# A nanobody against an ABM domain protein

The target is an ABM domain-containing protein from Verrucomicrobiae. The site is mostly helical, running from the target's Arg59 to Thr79 with a loop at Ser68, and extends to Ile82 in another loop and to Lys85 and Gln89 on strands.

Target sequence: MFAVVVTIKAVSGKADDMIKALENNARHSRQEESCLKWEWSRHVDDPDKFAIYELYTDREAFLAHKASEHFAHWVEESTPCIEEKVAGQYDVTDPDVR

Our binder is a 118-residue nanobody, numbered sequentially rather than by an antibody scheme.

Starting sequence: QVQLQESGGGLVQAGGSLRLSCAASGYISSDTIFGWYRQAPGKEREFVAAILSPDIINYADSVKGRFTISRDNAKNTVYLQMNSLKPEDTAVYYCAARDVDDDWDRYWGQGTQVTVSS

Computed backbone of the complex, before any changes:
Amino acid sequence: MFAVVVTIKAVSGKADDMIKALENNARHSRQEESCLKWEWSRHVDDPDKFAIYELYTDREAFLAHKASEHFAHWVEESTPCIEEKVAGQYDVTDPDVR
Amino acid sequence: QVQLQESGGGLVQAGGSLRLSCAASGYISSDTIFGWYRQAPGKEREFVAAILSPDIINYADSVKGRFTISRDNAKNTVYLQMNSLKPEDTAVYYCAARDVDDDWDRYWGQGTQVTVSS
């Protein structure tokens, strides 16, 4: 499995637009057969800070996600809302199979 | 930096075919995603197709089965084969490039006009 962890600081006053972009990306990403999880969260103290947890079957599934139409929409809609974005890519070595 | 130059646009009758080309120069790698977008007069630019590799290709529903995107890494060129063209395919077609690791640095060509007459 392949995991992606993203943190975002939204431009002040753009948090509602950021949420719309996150909701659209989440809805479409969850329909990808090889996207096992796509969850976004809001920071407990800063309403302009967000985190995304993405889980895919493998890195190729993540690359297919980035080449998708809804990802292109995500780039268009989110770019004016992002002040900072940090992303990390991880191989899952101890998966939770409960 | 990446520079993109489209060619192959023109006037064609409905049901006809065109092949668009996008010559890329500068830093191009196996991690570069190429795309085709189009913009009709008075409309927003819309996604047409994207390619990372022969196994990672996506199309807009409106062009599936009619359009084929491909890339020739030896020539740094991306193609859009457009078959069974319809008047609603009339638009300026743009080539775009971005790296899989940097979604914000998108590069655009200047566009090529495609006109489909009825």

Every structure and every effect on binding here is computed, not measured. Each variant is built on, and compared with, the best design so far, which we call the working design. Replacements are always in the binder.

## The helical face

We begin with p.Ala50Gly + p.Arg106His. In CDR2, Ala50 grazes the target's Ala67; in CDR3, Arg106 rests on the target's Val75 and forms a salt bridge with its Glu76. Predicted binding is greatly reduced. No reliable pose emerges, and we cannot tell which replacement is responsible.

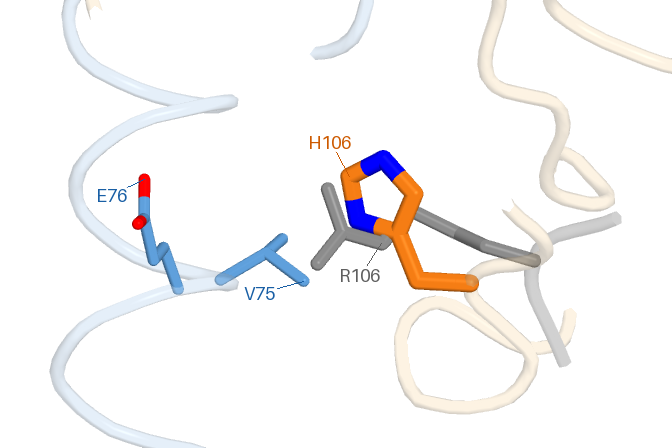
Here is p.Arg106His by the target's Val75 and Glu76, with the old side chain gray, the new one orange and target residues blue. Here and below, any dashes link polar atoms that lie close in one sampled model; a bond that most other predictions lack is treated as absent in the text.

Next comes p.Ile56Tyr + p.Val100Asp. Ile56, in CDR2, lies against the target's Leu63 and Ala64. Val100, in CDR3, also meets that leucine and makes a backbone hydrogen bond to the target's Lys66. The pair is predicted to diminish binding sharply. The placement is uncertain, but a bulky ring or a charge could each disturb this nonpolar patch.

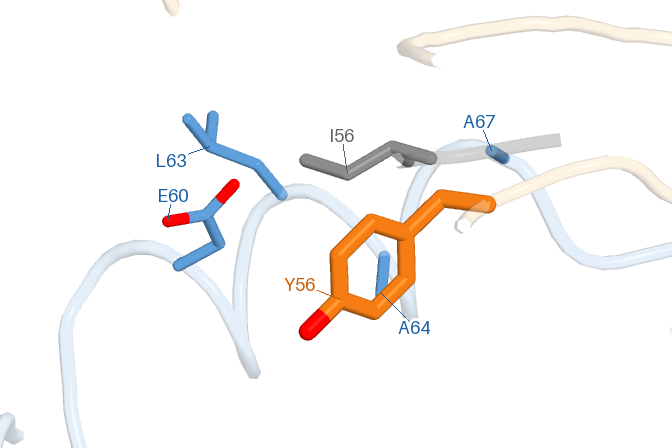
This is p.Ile56Tyr with the target's Glu60, Leu63, Ala64 and Ala67.

Now take p.Tyr59Arg + p.Asp103Arg. The binder's Tyr59, in CDR2, brushes the target's Glu69, while Asp103, in CDR3, forms salt bridges with the target's Lys66 and Lys85 and touches its Phe71. This variant ranks far worse. It has no dependable pose; a positive charge facing those lysines is a plausible cause, though untested alone.

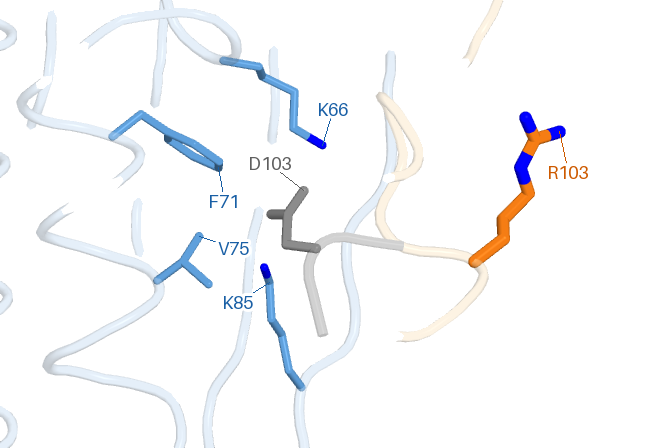
We see p.Asp103Arg, overlaid on the earlier pose, with the target's Lys66, Phe71, Val75 and Lys85.

In p.Leu52Gly + p.Arg106Lys, the residues replaced are a CDR2 leucine that sits on the target's Leu63 and the arginine paired with its Glu76. Predicted binding is much weaker. The complex cannot be placed with confidence. Lysine keeps the charge whereas glycine removes a side chain, so suspicion leans toward the glycine.

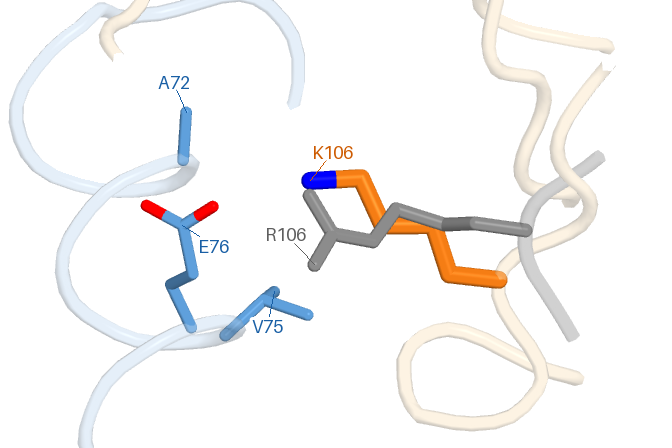
The view shows p.Arg106Lys near the target's Ala72, Val75 and Glu76.

Then p.Val100His, by itself, replaces the valine against the target's Leu63 and Lys66. It is expected to reduce affinity. Again the pose is unreliable. Perhaps a larger, polar ring fits poorly here, and the starting sequence remains our working design.

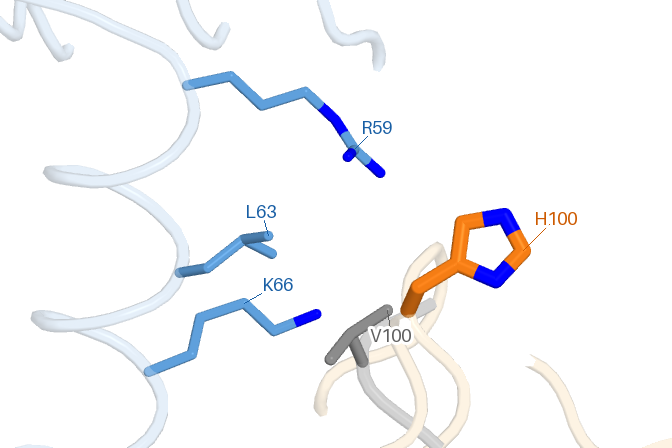
Here p.Val100His appears with the target's Arg59, Leu63 and Lys66.

## The CDR3 flank and the CDR2 contacts

Consider p.Trp104Pro + p.Arg106Gln. Trp104, in CDR3, covers the target's Ile82 and Lys85, and Arg106 contacts its Val75 and Glu76. Predicted binding is essentially unchanged, so neither replacement is kept. Proline retains the Lys85 contact and glutamine the Val75 contact. Apparently neither the large ring nor the salt bridge is indispensable, although opposing effects could cancel.

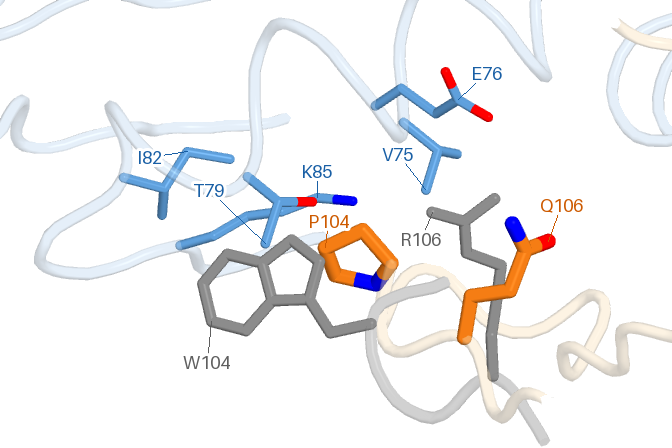
Both p.Trp104Pro and p.Arg106Gln are shown with the target's Val75, Glu76, Thr79, Ile82 and Lys85.

With p.Leu52Gln we return to the leucine on the target's Leu63. The variant ranks about the same and is set aside. Glutamine preserves that contact, probably because it is similar in size. Elsewhere, the binder's Asp31 gains a salt bridge to the target's Arg59, and its Ile33 and Ala50 settle on the target's Ala67. Meanwhile, the binder's Asp101 loses its hydrogen bond to the target's Gln89, and Asp103 its bridge to the target's Lys85.

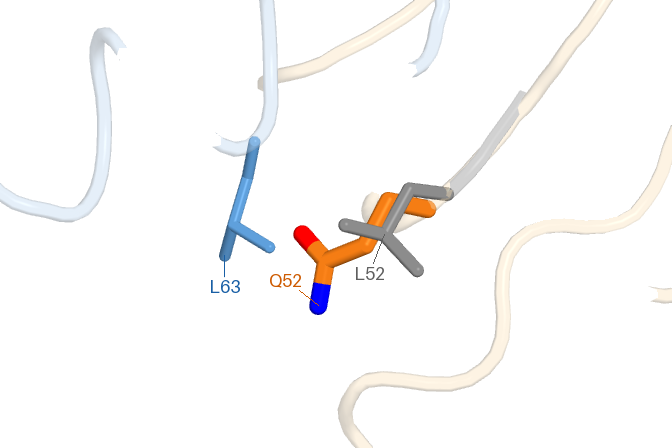
This is p.Leu52Gln beside the target's Leu63.

At the same contact with the target's Leu63, we try p.Leu52Trp. Predicted binding is drastically reduced. No credible pose remains. Since glutamine is tolerated, the likely trouble is tryptophan's bulk.

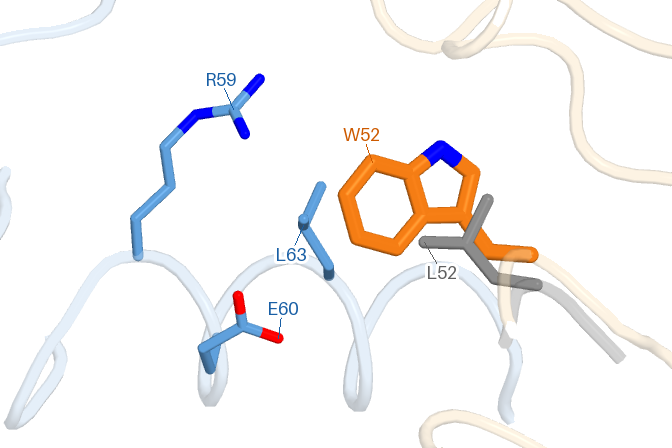
We see p.Leu52Trp with the target's Arg59, Glu60 and Leu63.

Next is p.Asn58Glu + p.Arg98Phe. Asn58, in CDR2, touches the target's Ala67 and Ser68 and hydrogen-bonds to the Ala67 backbone. Arg98, in CDR3, bonds to the backbone of the target's Lys66 and leans on its Phe71. Predicted binding holds roughly level, and the working design stays. Both hydrogen bonds disappear, as does the Arg106 salt bridge. However, glutamate keeps asparagine's packing, phenylalanine lies against the target's Lys66 and Phe71, and the binder's Ala50 and Asp103 add packing that may compensate.

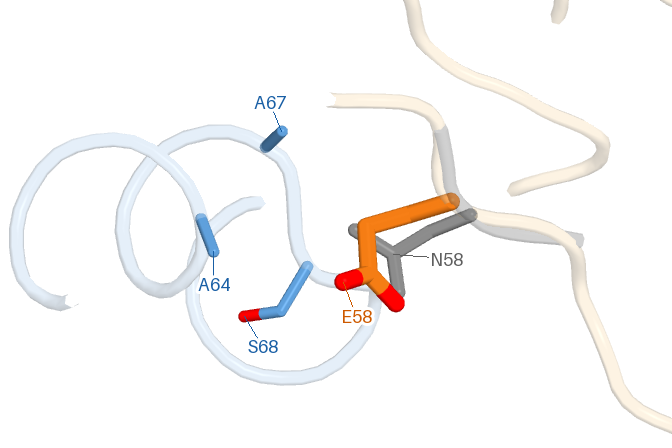
The close-up shows p.Asn58Glu with the target's Ala64, Ala67 and Ser68.

## CDR1 and its neighbouring loops

We turn to p.Asp31Leu + p.Trp104Leu. Asp31, in CDR1, has no steady partner, and Trp104 lies over the target's Ile82 and Lys85. Together they are predicted to boost binding greatly, and both enter the working design. Leu31 just reaches the target's Arg59, and Leu104 nestles against its Thr79 and Ile82. The binder's Ile33 gains packing on the target's Ala67, while Asn58 loses it. Leucine may fit the Ile82 patch better, or removing a charge from CDR1 may help; we cannot divide the credit.

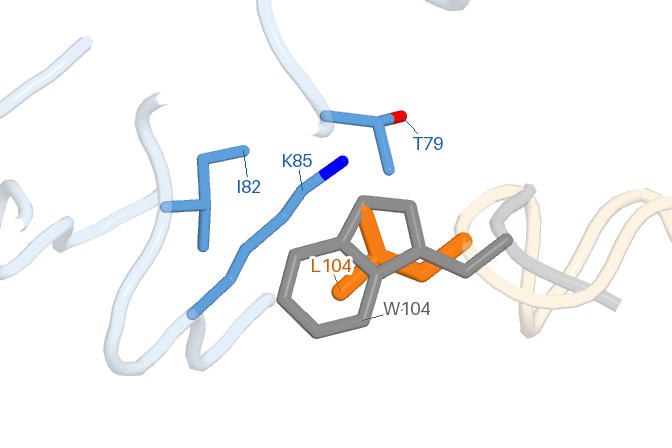
Here is p.Trp104Leu with the target's Thr79, Ile82 and Lys85.

The replacement p.Ser29Thr concerns a CDR1 serine with no lasting target contact. Predicted binding is effectively unchanged, so serine stays for now. Threonine finds no partner either, which probably explains the indifference.

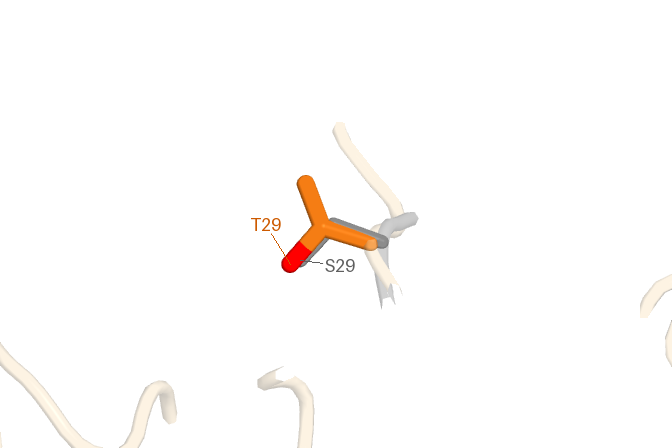
This view of p.Ser29Thr has no target residue near enough to draw.

Now we combine p.Leu52Trp + p.Arg98Val, replacing the leucine on the target's Leu63 and the arginine against its Lys66 and Phe71. The variant ranks far worse. It has no trustworthy pose. The tryptophan alone had that effect earlier, so we learn little about the valine.

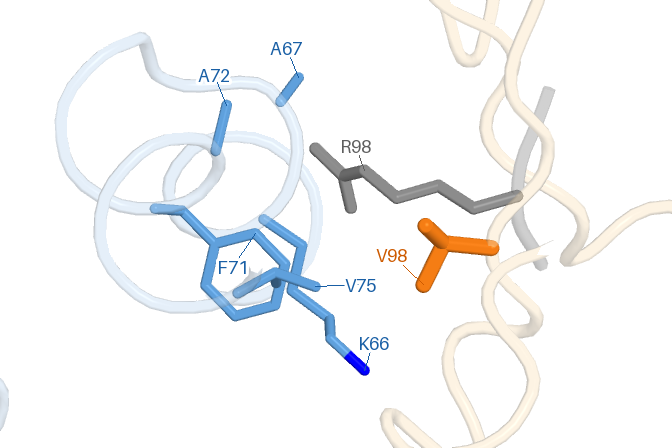
We see p.Arg98Val with the target's Lys66, Ala67, Phe71, Ala72 and Val75.

In p.Ile33Leu + p.Ile56Leu, each residue becomes its isomer. Ile33, in CDR1, contacts the target's Lys66 and Ala67, and Ile56 its Leu63 and Ala64. Predicted binding is much weaker. Leu56 keeps its partners, but Leu33 loses the lysine, and the binder's Leu104 comes away from the target's Thr79 and Ile82. Side-chain branching seems to matter at one or both positions.

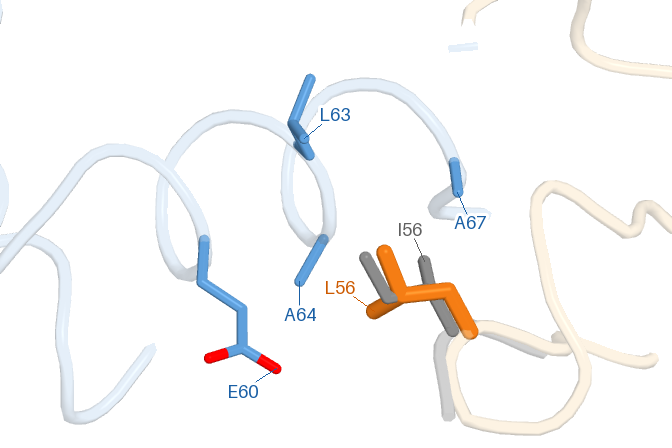
Here p.Ile56Leu appears with the target's Glu60, Leu63, Ala64 and Ala67.

Then comes p.Leu52Gly + p.Val100Asp. Both original residues touch the target's Leu63, and the valine also packs on and bonds to its Lys66. This is expected to reduce affinity severely. No convincing pose is found. Stripping nonpolar cover from Leu63 is a reasonable explanation, though neither replacement is ever tested alone.

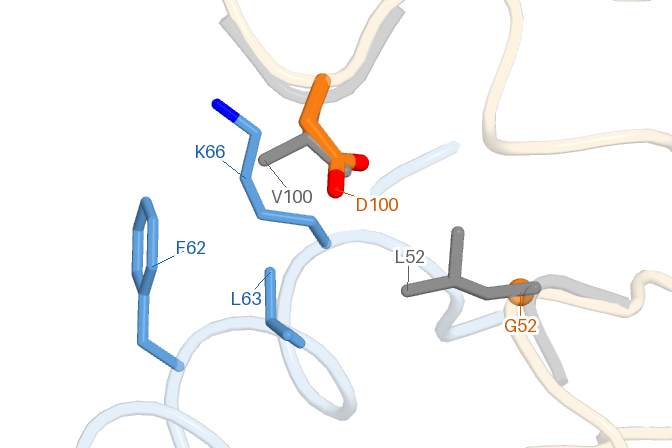
Overlaid on the earlier pose, p.Val100Asp and p.Leu52Gly are shown with the target's Phe62, Leu63 and Lys66.

## The target's Val75 and its Ser68 loop

We now take p.Arg106Gln alone, replacing the arginine that meets the target's Val75 and Glu76. Predicted binding is improved, and glutamine joins the working design. It only skims Val75 and makes no salt bridge, while the binder's Leu104 trades the target's Thr79 for Lys85. These contacts do not readily explain the gain.

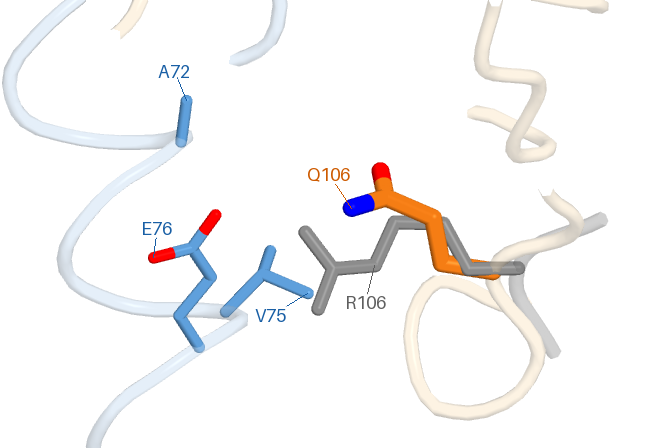
This is p.Arg106Gln with the target's Ala72, Val75 and Glu76.

Next we pair p.Ser29Thr + p.Asn58Asp. Ser29 has no steady contact; Asn58 touches the target's Ser68 and bonds to the backbone of its Ala67. Predicted binding is stronger, and both are carried forward. Thr29 still has no partner. Asp58 stays on Ser68 but now bonds to the backbone of the target's Glu69, and the binder's Val100 gains the target's Phe62. Because threonine alone made no difference earlier, aspartate is the likelier contributor, perhaps by accepting a hydrogen bond from a backbone amide.

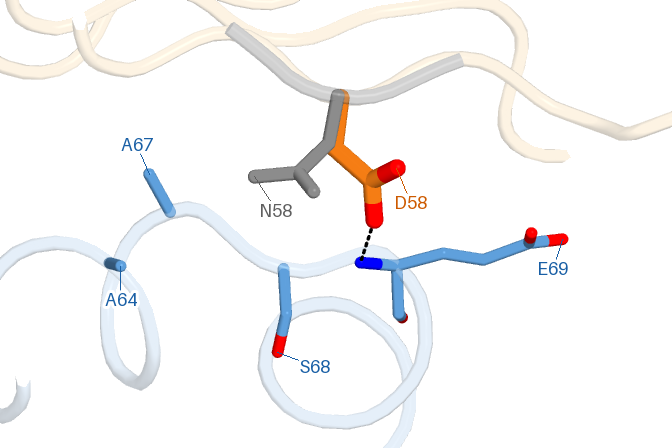
We see p.Asn58Asp with the target's Ala64, Ala67, Ser68 and Glu69.

Now consider p.Leu31Ala + p.Asp58Arg. Leu31 lightly touches the target's Arg59 and Leu63, and Asp58 holds its Ser68 and the Glu69 backbone. The variant ranks far worse and is dropped. Ala31 has no steady contact, and Arg58 lies on the target's Ala67 and Ser68 without the hydrogen bond. The binder's Tyr37 gains the target's Ala72, but Ile33 loses Ala67 and Val100 loses Phe62. Either the missing bond or the shortened CDR1 side chain could be responsible.

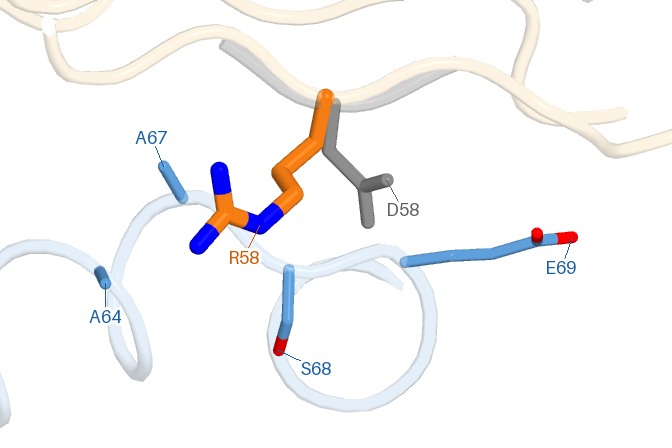
The close-up shows p.Asp58Arg with the target's Ala64, Ala67, Ser68 and Glu69.

## What this target wants

The best design carries p.Ser29Thr + p.Asp31Leu + p.Asn58Asp + p.Trp104Leu + p.Arg106Gln. Its predicted binding is far stronger than at the start, and its interface is confidently modelled.

Final sequence: QVQLQESGGGLVQAGGSLRLSCAASGYITSLTIFGWYRQAPGKEREFVAAILSPDIIDYADSVKGRFTISRDNAKNTVYLQMNSLKPEDTAVYYCAARDVDDDLDQYWGQGTQVTVSS

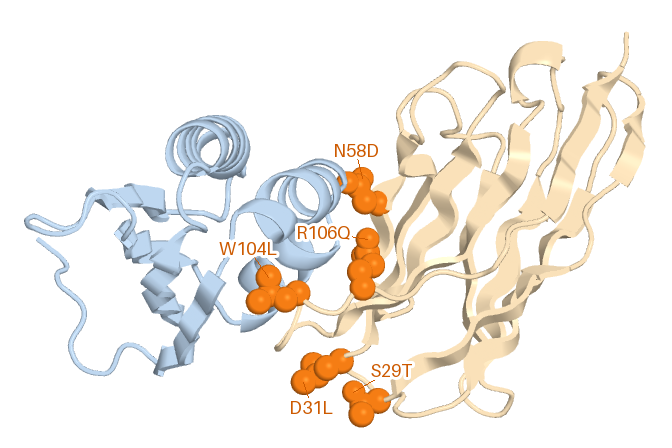
The final complex has the target in pale blue, the binder in pale orange and the replaced side chains as orange spheres.

The predictions favor moderately sized, nonpolar side chains around the target's Leu63 and Ala67, supplied by the binder's Ile33, Leu52, Ile56 and Val100, although glutamine is tolerated at 52. They also favor leucines at binder positions 31 and 104, introduced together, with the latter on the target's Thr79, Ile82 and Lys85. In the framework, Phe47 rests on the target's Glu69 and Ala72.

Among the binder's polar residues, the preferred design has Asp58 and Arg98 bonding to the target's backbone, Asp101 to its Gln89, and Asp103 to its Lys66 and Lys85. Neutral glutamine outranks arginine at binder position 106, despite the lost salt bridge.

The clearest things to avoid in the binder, by these predictions, are tryptophan at 52 and histidine at 100. Paired replacements also cast doubt on glycine at 52, aspartate at 100, arginine at 58 or 103, and exchanging the isoleucines at 33 and 56 for leucines.